# Review of a minibinder against a STAS/SEC14 domain protein

The target was a STAS/SEC14 domain-containing protein from *Noviherbaspirillum*.

Target sequence: MLELYSDTSLDLFLDPDSRILHACWKGYQSMNTGTQGCAHIMDMMVAHGAYRILNDNTDVRGLWMGAAEWAAREWFPRLKEAGMERFAWIYSPAKFSQISADTAMVLLDPDELGVKVFHERETALAWLNKQD

Starting binder: SEKEEILQRMVDTAEWIELKEENPELEIAGNSPEYIKSLTPENPEVKELFRIVKEEVAKLKKEQAQ

Predicted starting complex, target first:
């Protein structure tokens, strides 16, 4: 995969074959790291025309309630308007990060936005690769 | 409903955070003991959890009353 961006909180890769954008989050998140990482995801989605996103929270820890609420209310509508087709959200095994992601899911409309929750990478990728 | 199930998990977590203040030996796997100790009422993320839960429970009650 092609590495597009990397910092202490987020790695972004493009799979050149499937054209899936991989957002691999790491560690404890905050409003600052969440909003900055989300901005990078949107920028790379548009720059590379990669509108199917694997959002992988497997290595995420802790509560990030403010970022989750902001993402649901502000970021997801803008991401959809910018062309996002499918967003596969792989949940962290850590309870507090699951609750944080759940906060976004309770506030947004998953079916309207094309957002779906997964617990395994293989099933998320299969869904992202399905033809319409 | 799936949203009601999500909201119940958020309520349970908020209640657990309150209980751990009374029972400091309680642990949740996947987080350091230092992080769990930081989940005080003054923690901004704890405040946001409590606020959002209160708001969404109130919305659900209004919908059920109609």
């Amino acid at each position: 995969m092609l590495e597009l961006y990397s910092d202490t909180s987020l790695d972004l890769f493009l799979d050149p074959d499937s054209r899936i954008l991989h957002a691999c989050w790491k560690g404890y998140q905050s409003m600052n790291t969440g909003t900055q990482g989300c901005a990078h995801i949107m920028d790379m989605m548009v720059a590379h025309g990669a509108y199917r996103i694997l959002n992988d929270n497997t290595d995420v820890r802790g509560l990030w309630m403010g970022a989750a609420e902001w993402a649901a209310r502000e970021w997801f509508p803008r991401l959809k308007e910018a062309g996002m087709e499918r967003f596969a959200w792989i949940y962290s095994p850590a309870k507090f990060s699951q609750i944080s992601a759940d906060t976004a899911m309770v506030l947004l409309d998953p079916d309207e936005l094309g957002v779906k929750v997964f617990h395994e990478r293989e099933t998320a990728l299969a869904w992202l690769n399905k033809q319409d | 409903s799936e949203k009601e199930e999500i909201l119940q998990r958020m309520v349970d977590t908020a209640e657990w955070i309150e209980l751990k203040e009374e029972n400091p030996e309680l642990e949740i796997a996947g987080n350091s003991p230092e992080y769990i100790k930081s989940l005080t009422p003054e923690n901004p993320e704890v405040k946001e959890l409590f606020r959002i839960v209160k708001e969404e429970v109130a919305k659900l009650k209004k919908e059920q009353a109609q």

All structures and binding outcomes below were computational predictions, and none was measured in the laboratory.

## 1. G30P and L49M

Together, G30P and L49M were strongly disfavored by the calculation. In the starting binder, the backbone of loop residue Gly30 hydrogen-bonded to target Arg61, and Leu49 in helix 3 rested on target Met65. The mutant could not be placed reliably. Proline may have distorted the loop, but neither replacement was tested alone.

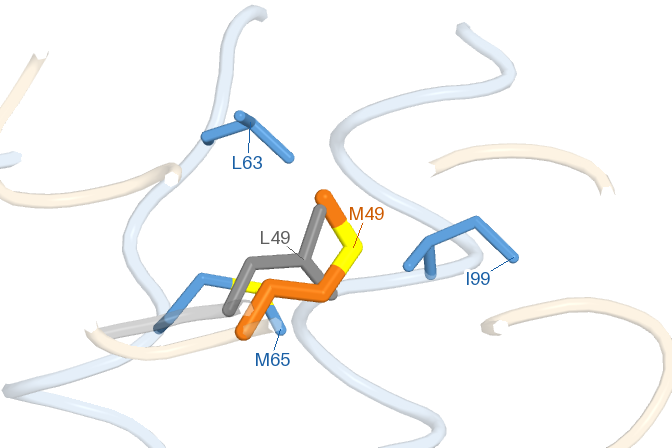
L49M near target Leu63, Met65 and Ile99, with the old side chain gray, the new one orange and target residues blue. Dashes in these pictures mark polar contacts in a single prediction; the text counts only contacts that most of the models share.

## 2. I6R and T13V

With I6R and T13V in helix 1, predicted affinity rose, and both were kept. Like isoleucine, Arg6 lay against target Asp102 and Val106, but it also reached Met105 and formed a salt bridge with Asp102. Val13 preserved threonine's contacts with target Phe96 and Ile99. Either the charge pairing or valine's better match to a nonpolar surface could have helped.

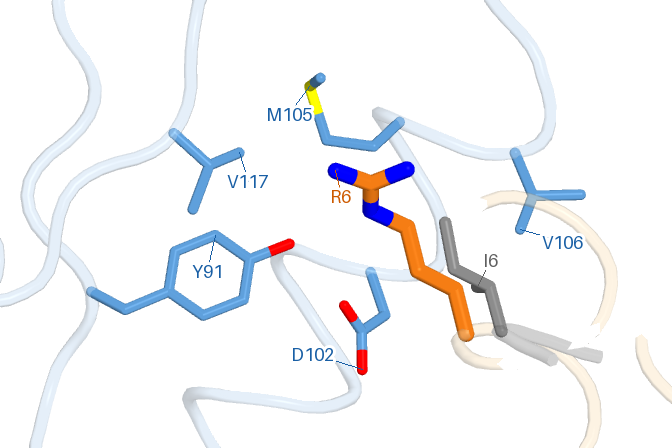
I6R beside target Asp102, Met105 and Val106.

## 3. N31E and E48T

Adding N31E and E48T made binding more likely, by the model, and gave the best design so far. Loop residue Glu31 retained contacts with target Tyr28 and Phe96 and added a hydrogen bond to the Gly62 backbone. In helix 3, Thr48 touched target Met65 and removed a negative charge near target Glu69, plausibly easing repulsion.

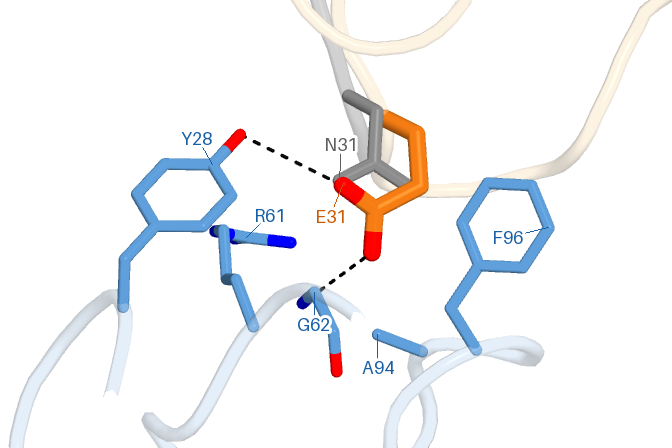
N31E among target Tyr28, Gly62 and Phe96.

## 4. K20R and I36V

K20R with I36V left predicted affinity about the same, and neither was kept. Position 20 in helix 1 made no lasting target contact as lysine or arginine. In helix 2, the shorter Val36 only grazed target Phe96, a loss perhaps offset by a new hydrogen bond from binder Glu31 to that residue's backbone.

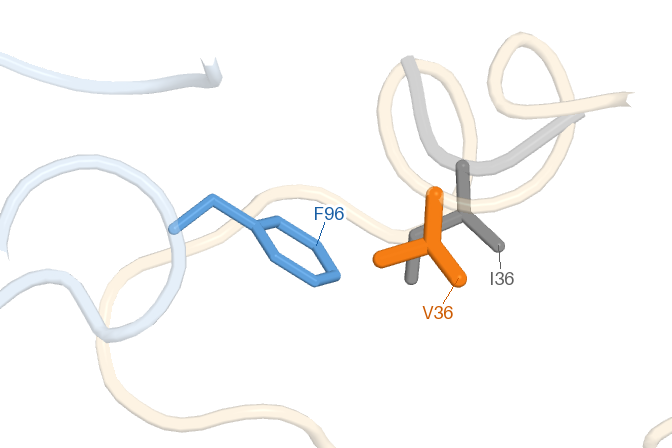
I36V next to target Phe96.

## 5. M10F and A29M

With M10F and A29M, predicted affinity fell sharply. Phe10 in helix 1 added target Ile99 to methionine's contacts with Asp102, Thr103 and Val106, while loop residue Met29 settled against target Lys95 and Phe96. The extra bulk may have shifted the helices, since binder Lys3 lost target Val106 and binder Glu56 lost target Leu107.

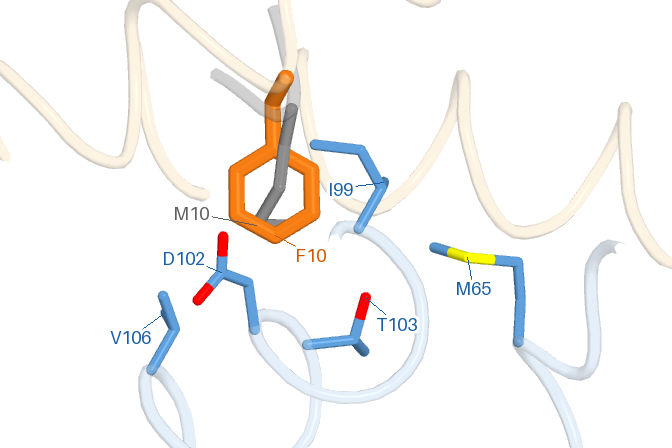
M10F among target Ile99, Asp102, Thr103 and Val106.

## 6. E31K and E45D

The pair E31K and E45D was expected to hurt binding badly. Reversing the charge at position 31 cost its contacts with target Tyr28, Gly62 and Phe96. Asp45 in helix 3 still touched target Leu63 and Trp64 but lacked glutamate's hydrogen bonds to the Met65 and Gly66 backbone, probably because it was one carbon shorter.

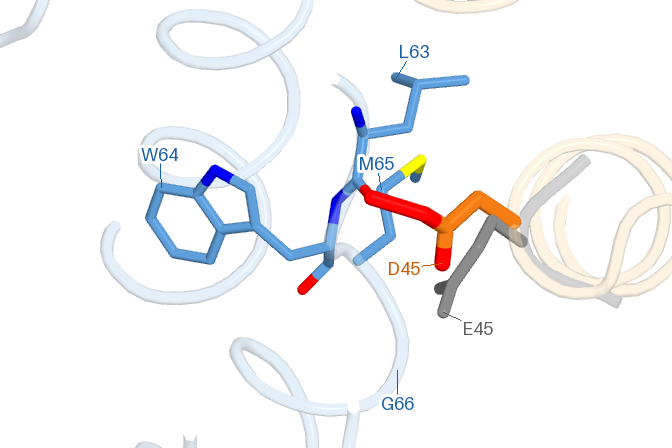
E45D beside target Leu63, Trp64, Met65 and Gly66.

## 7. K3I and L7V

K3I and L7V were essentially neutral in the calculation and were not retained. Near the start of helix 1, Ile3 drew away from target Val106 while Val7 came closer than leucine had, apparently trading one contact for another.

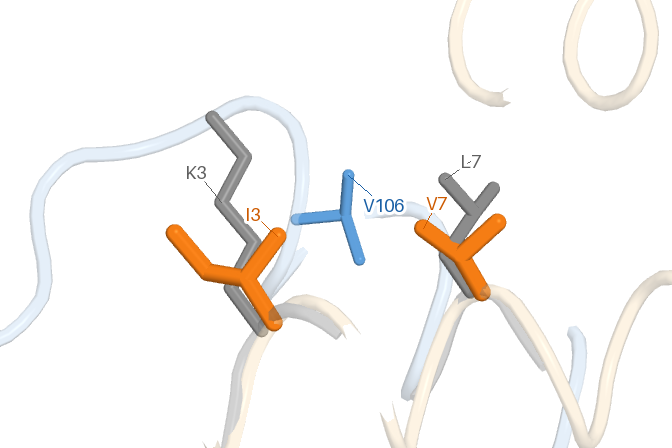
K3I and L7V around target Val106.

## 8. R6H, R9Y and E45K

The mutant carrying R6H, R9Y and E45K was far less likely to bind, by the model. No dependable complex emerged. The replacements removed both arginines that had paired with target Asp102, along with the glutamate that had held the backbone of target Met65 and Gly66. Any of these losses could have mattered.

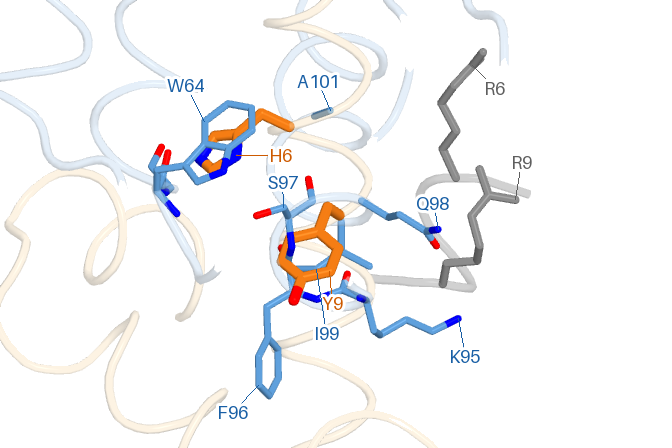
R6H and R9Y laid onto the earlier design's pose, with target residues including Lys95, Phe96 and Ile99.

## 9. E45V and V46F

With E45V and V46F in helix 3, predicted affinity was much lower, and the binder's position became uncertain. Valine's side chain could not supply the hydrogen bonds of Glu45. Val46 had only brushed target Leu63, and a ring there may have crowded the target or the binder's own core.

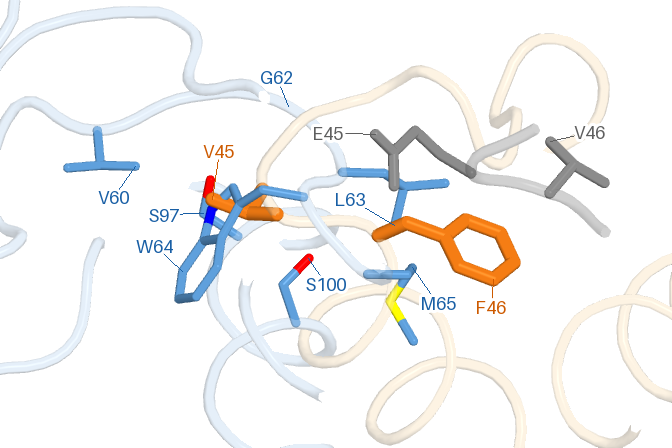
E45V and V46F superimposed on the earlier pose, near target Leu63, Trp64 and Met65.

## 10. E45M and E56D

E45M combined with E56D was disfavored by the calculation. Met45 lay along target Leu63, Trp64 and Met65 without glutamate's hydrogen bonds, and farther down helix 3 the shorter Asp56 scarcely reached target Val106 and Leu107. Nonpolar contact at position 45 apparently did not cover the combined losses.

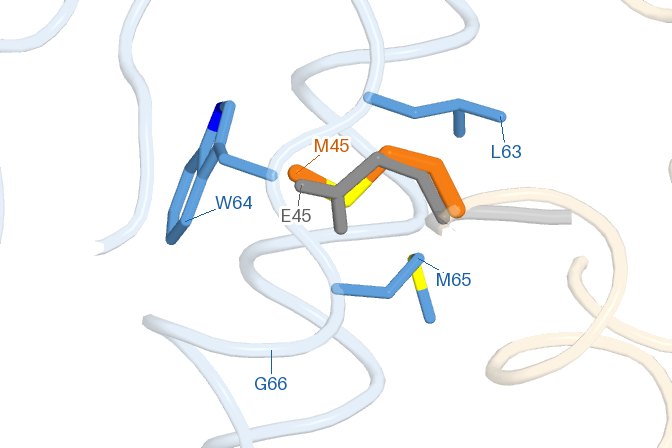
E45M alongside target Leu63, Trp64 and Met65.

## 11. K3R and L19A

After K3R and L19A, predicted affinity hardly moved, so the best design so far stood. Arg3 gained a hydrogen bond to the backbone of target Val106, but binder Glu31 lost its bonds to target Tyr28 and Gly62. Position 19 in helix 1 had no steady partner on the target before or after.

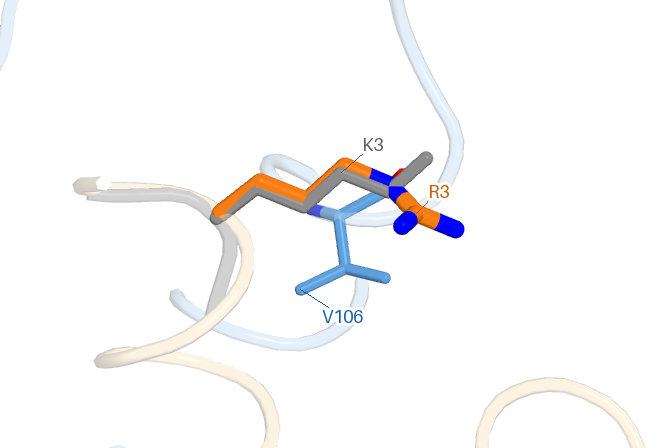
K3R next to target Val106.

## 12. E31K, S32V and E45F

E31K, S32V and E45F together were heavily disfavored by the calculation. Lys31 again disengaged from the target, and neighboring Val32 lost serine's faint contact with target Tyr28. Phe45 touched target Leu63 and Met65 but could not replace glutamate's hydrogen bonds. As in mutant 6, two polar anchors disappeared at once.

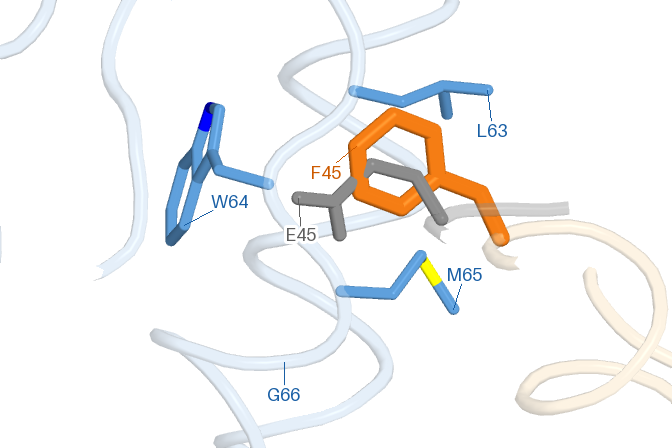
E45F beside target Leu63, Trp64, Met65 and Gly66.

## 13. E27T, S38T and L49F

E27T, S38T and L49F were expected to help binding, and all were carried forward. Phe49 met the same target residues as leucine, Met65 and Ile99, and may have filled that hydrophobic space better. Positions 27 (loop) and 38 (helix 2) stayed off the interface, though indirect effects remained possible. Binder Ile17 and Glu31 also gained interactions with target Phe96.

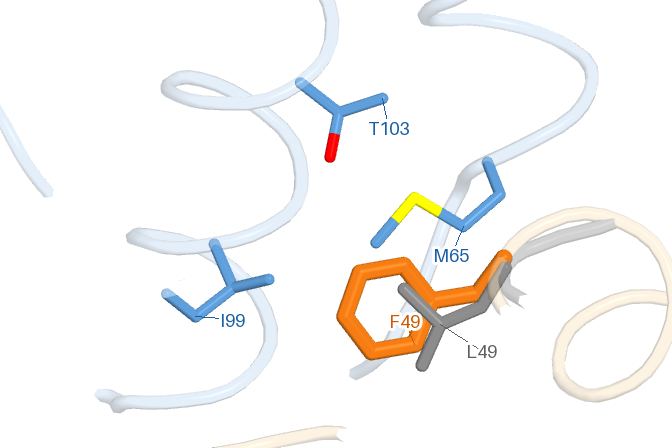
L49F near target Met65, Ile99 and Thr103.

## 14. E31Y and Y35Q

Against the new best design so far, E31Y and Y35Q lowered predicted affinity. Tyr31 lay along target Ala94 to Phe96 but lost the bond to Gly62. In helix 2, Tyr35 had touched target Tyr28, Gly62 and Phe96 and hydrogen-bonded to the Leu63 backbone. Gln35 offered only a bond to Tyr28, suggesting that the ring was missed.

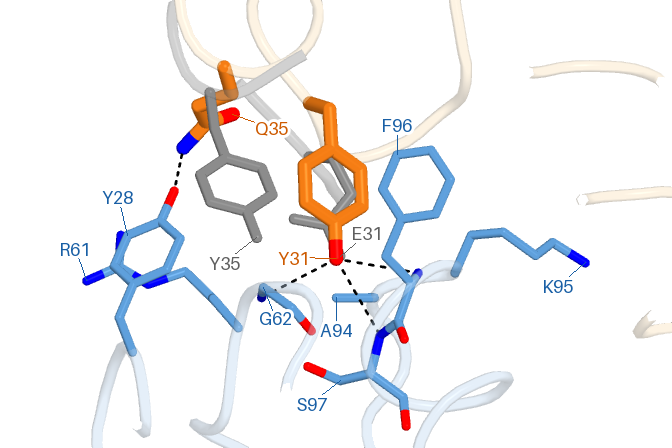
E31Y and Y35Q among target Tyr28, Gly62, Ala94 and Phe96.

## 15. M10F and S32A

M10F paired with S32A made binding much less likely, by the model. Phe10 reached target Ile99 but gave up Thr103 and Val106, while the backbone of loop residue Ala32 bonded to target Tyr28. This echo of mutant 5 suggested that a rigid ring fitted position 10 less well than flexible methionine.

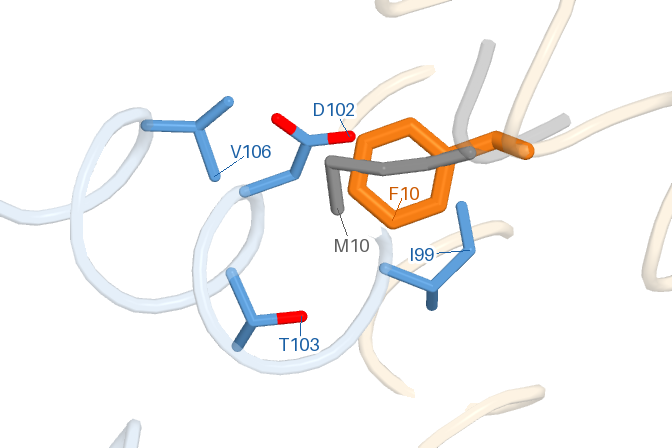
M10F near target Ile99, Asp102, Thr103 and Val106.

## 16. M10E and E56D

After M10E and E56D, predicted affinity fell steeply, and no convincing bound arrangement was found. Glu10 would have put a negative charge in a largely nonpolar contact beside target Asp102, a likely source of repulsion. Asp56 had already shown poor reach in mutant 10.

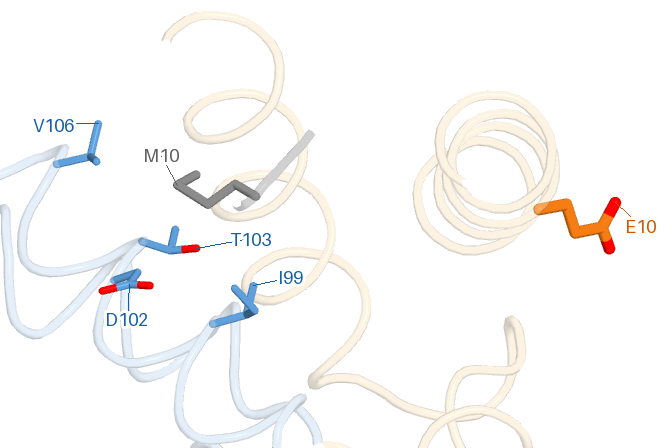
M10E overlaid on the earlier pose, beside target Asp102, Thr103 and Val106.

## 17. I28L and F49W

I28L and F49W were expected to hurt binding. Loop residue Leu28 kept its contacts with target Lys95 and Phe96, and Trp49 added target Leu63. However, binder Trp16 left Phe96, and binder Ala29 lost its backbone bond to Lys95. The larger ring or leucine's different branching may have disturbed the surrounding fit.

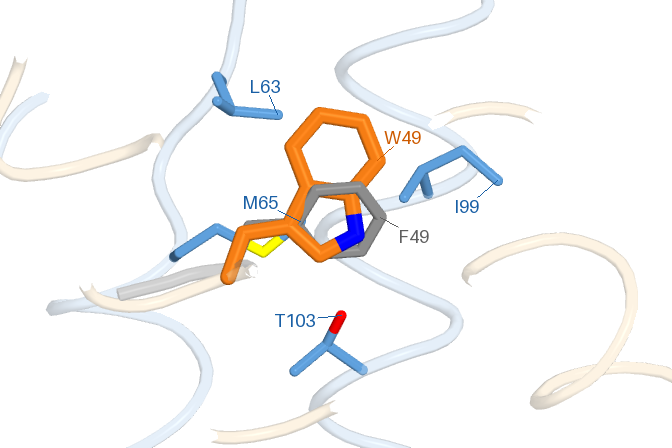
F49W among target Leu63, Met65 and Ile99.

## 18. V13A and I36L

V13A and I36L left predicted affinity roughly unchanged, and they were not adopted. Ala13 kept target Ile99 but lost Lys95 and Phe96, while Leu36 touched Phe96 as isoleucine had. The contacts did not explain why the losses cost so little.

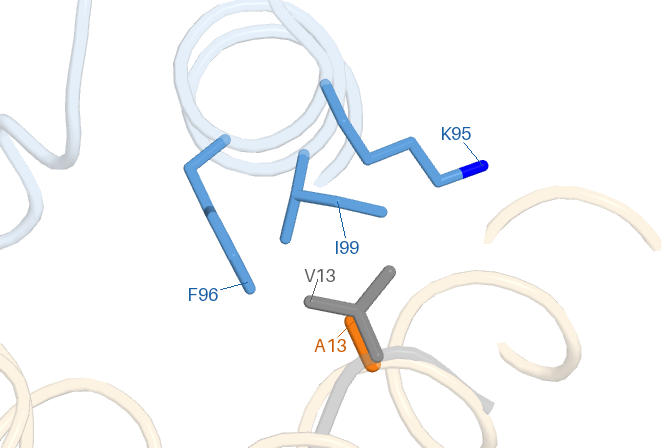
V13A near target Lys95, Phe96 and Ile99.

## 19. I28K, T48V and F49L

With I28K, T48V and F49L, predicted affinity was lower. Lys28 abandoned target Lys95 and Phe96, possibly repelled by the former. Val48 touched target Gly66 as well as Met65, and Leu49 presented a smaller surface to target Met65 and Ile99. The separate effects could not be resolved.

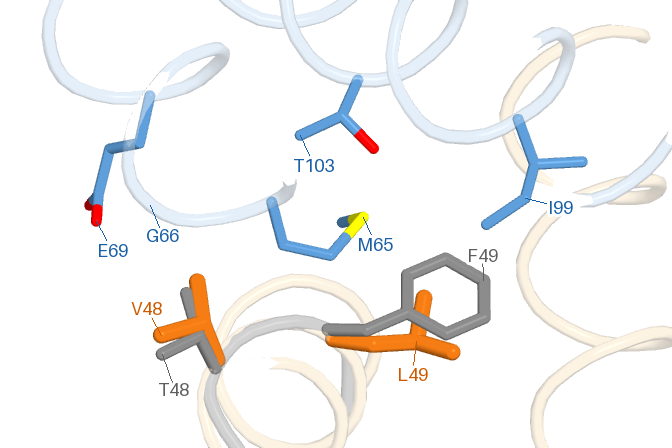
F49L and T48V near target Met65, Gly66 and Ile99.

## The final design and what the target wants

Mutant 13 was the best overall, with far higher predicted affinity than the start. It carried I6R, T13V, E27T, N31E, S38T, E48T and L49F.

Final binder: SEKEERLQRMVDVAEWIELKEENPELTIAGESPEYIKTLTPENPEVKTFFRIVKEEVAKLKKEQAQ

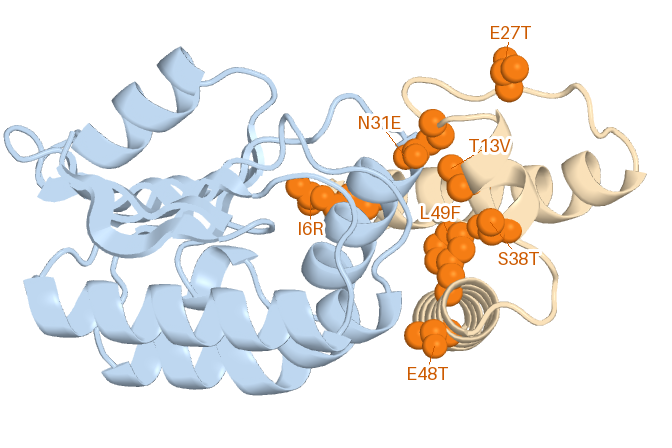
The final complex, with the target pale blue, the binder pale orange and side chains that differ from the start as orange spheres.

Because replacements always came in groups, preferences at single positions remained inferences. The predictions favored surrounding target Phe96 with nonpolar and aromatic side chains, here binder Val13, Trp16, Ile17, Ile28, Tyr35, Ile36 and Leu39, with some latitude at 13 and 36. They also favored binder Arg6 and Arg9 against target Asp102, flexible Met10 against target Thr103 and Val106, and Phe49 against target Met65 and Ile99.

For the target's exposed backbone, the predictions favored hydrogen bonds from binder Glu31, Tyr35 and Glu45. Every mutant that replaced Glu45 had lower predicted affinity, even the one with aspartate. A neutral residue at binder position 48 appeared to suit nearby target Glu69. The choices to avoid, by the model, were phenylalanine or glutamate at 10, lysine at 28 or 31, a shorter acid at 56, and possibly proline at 30 or tryptophan at 49.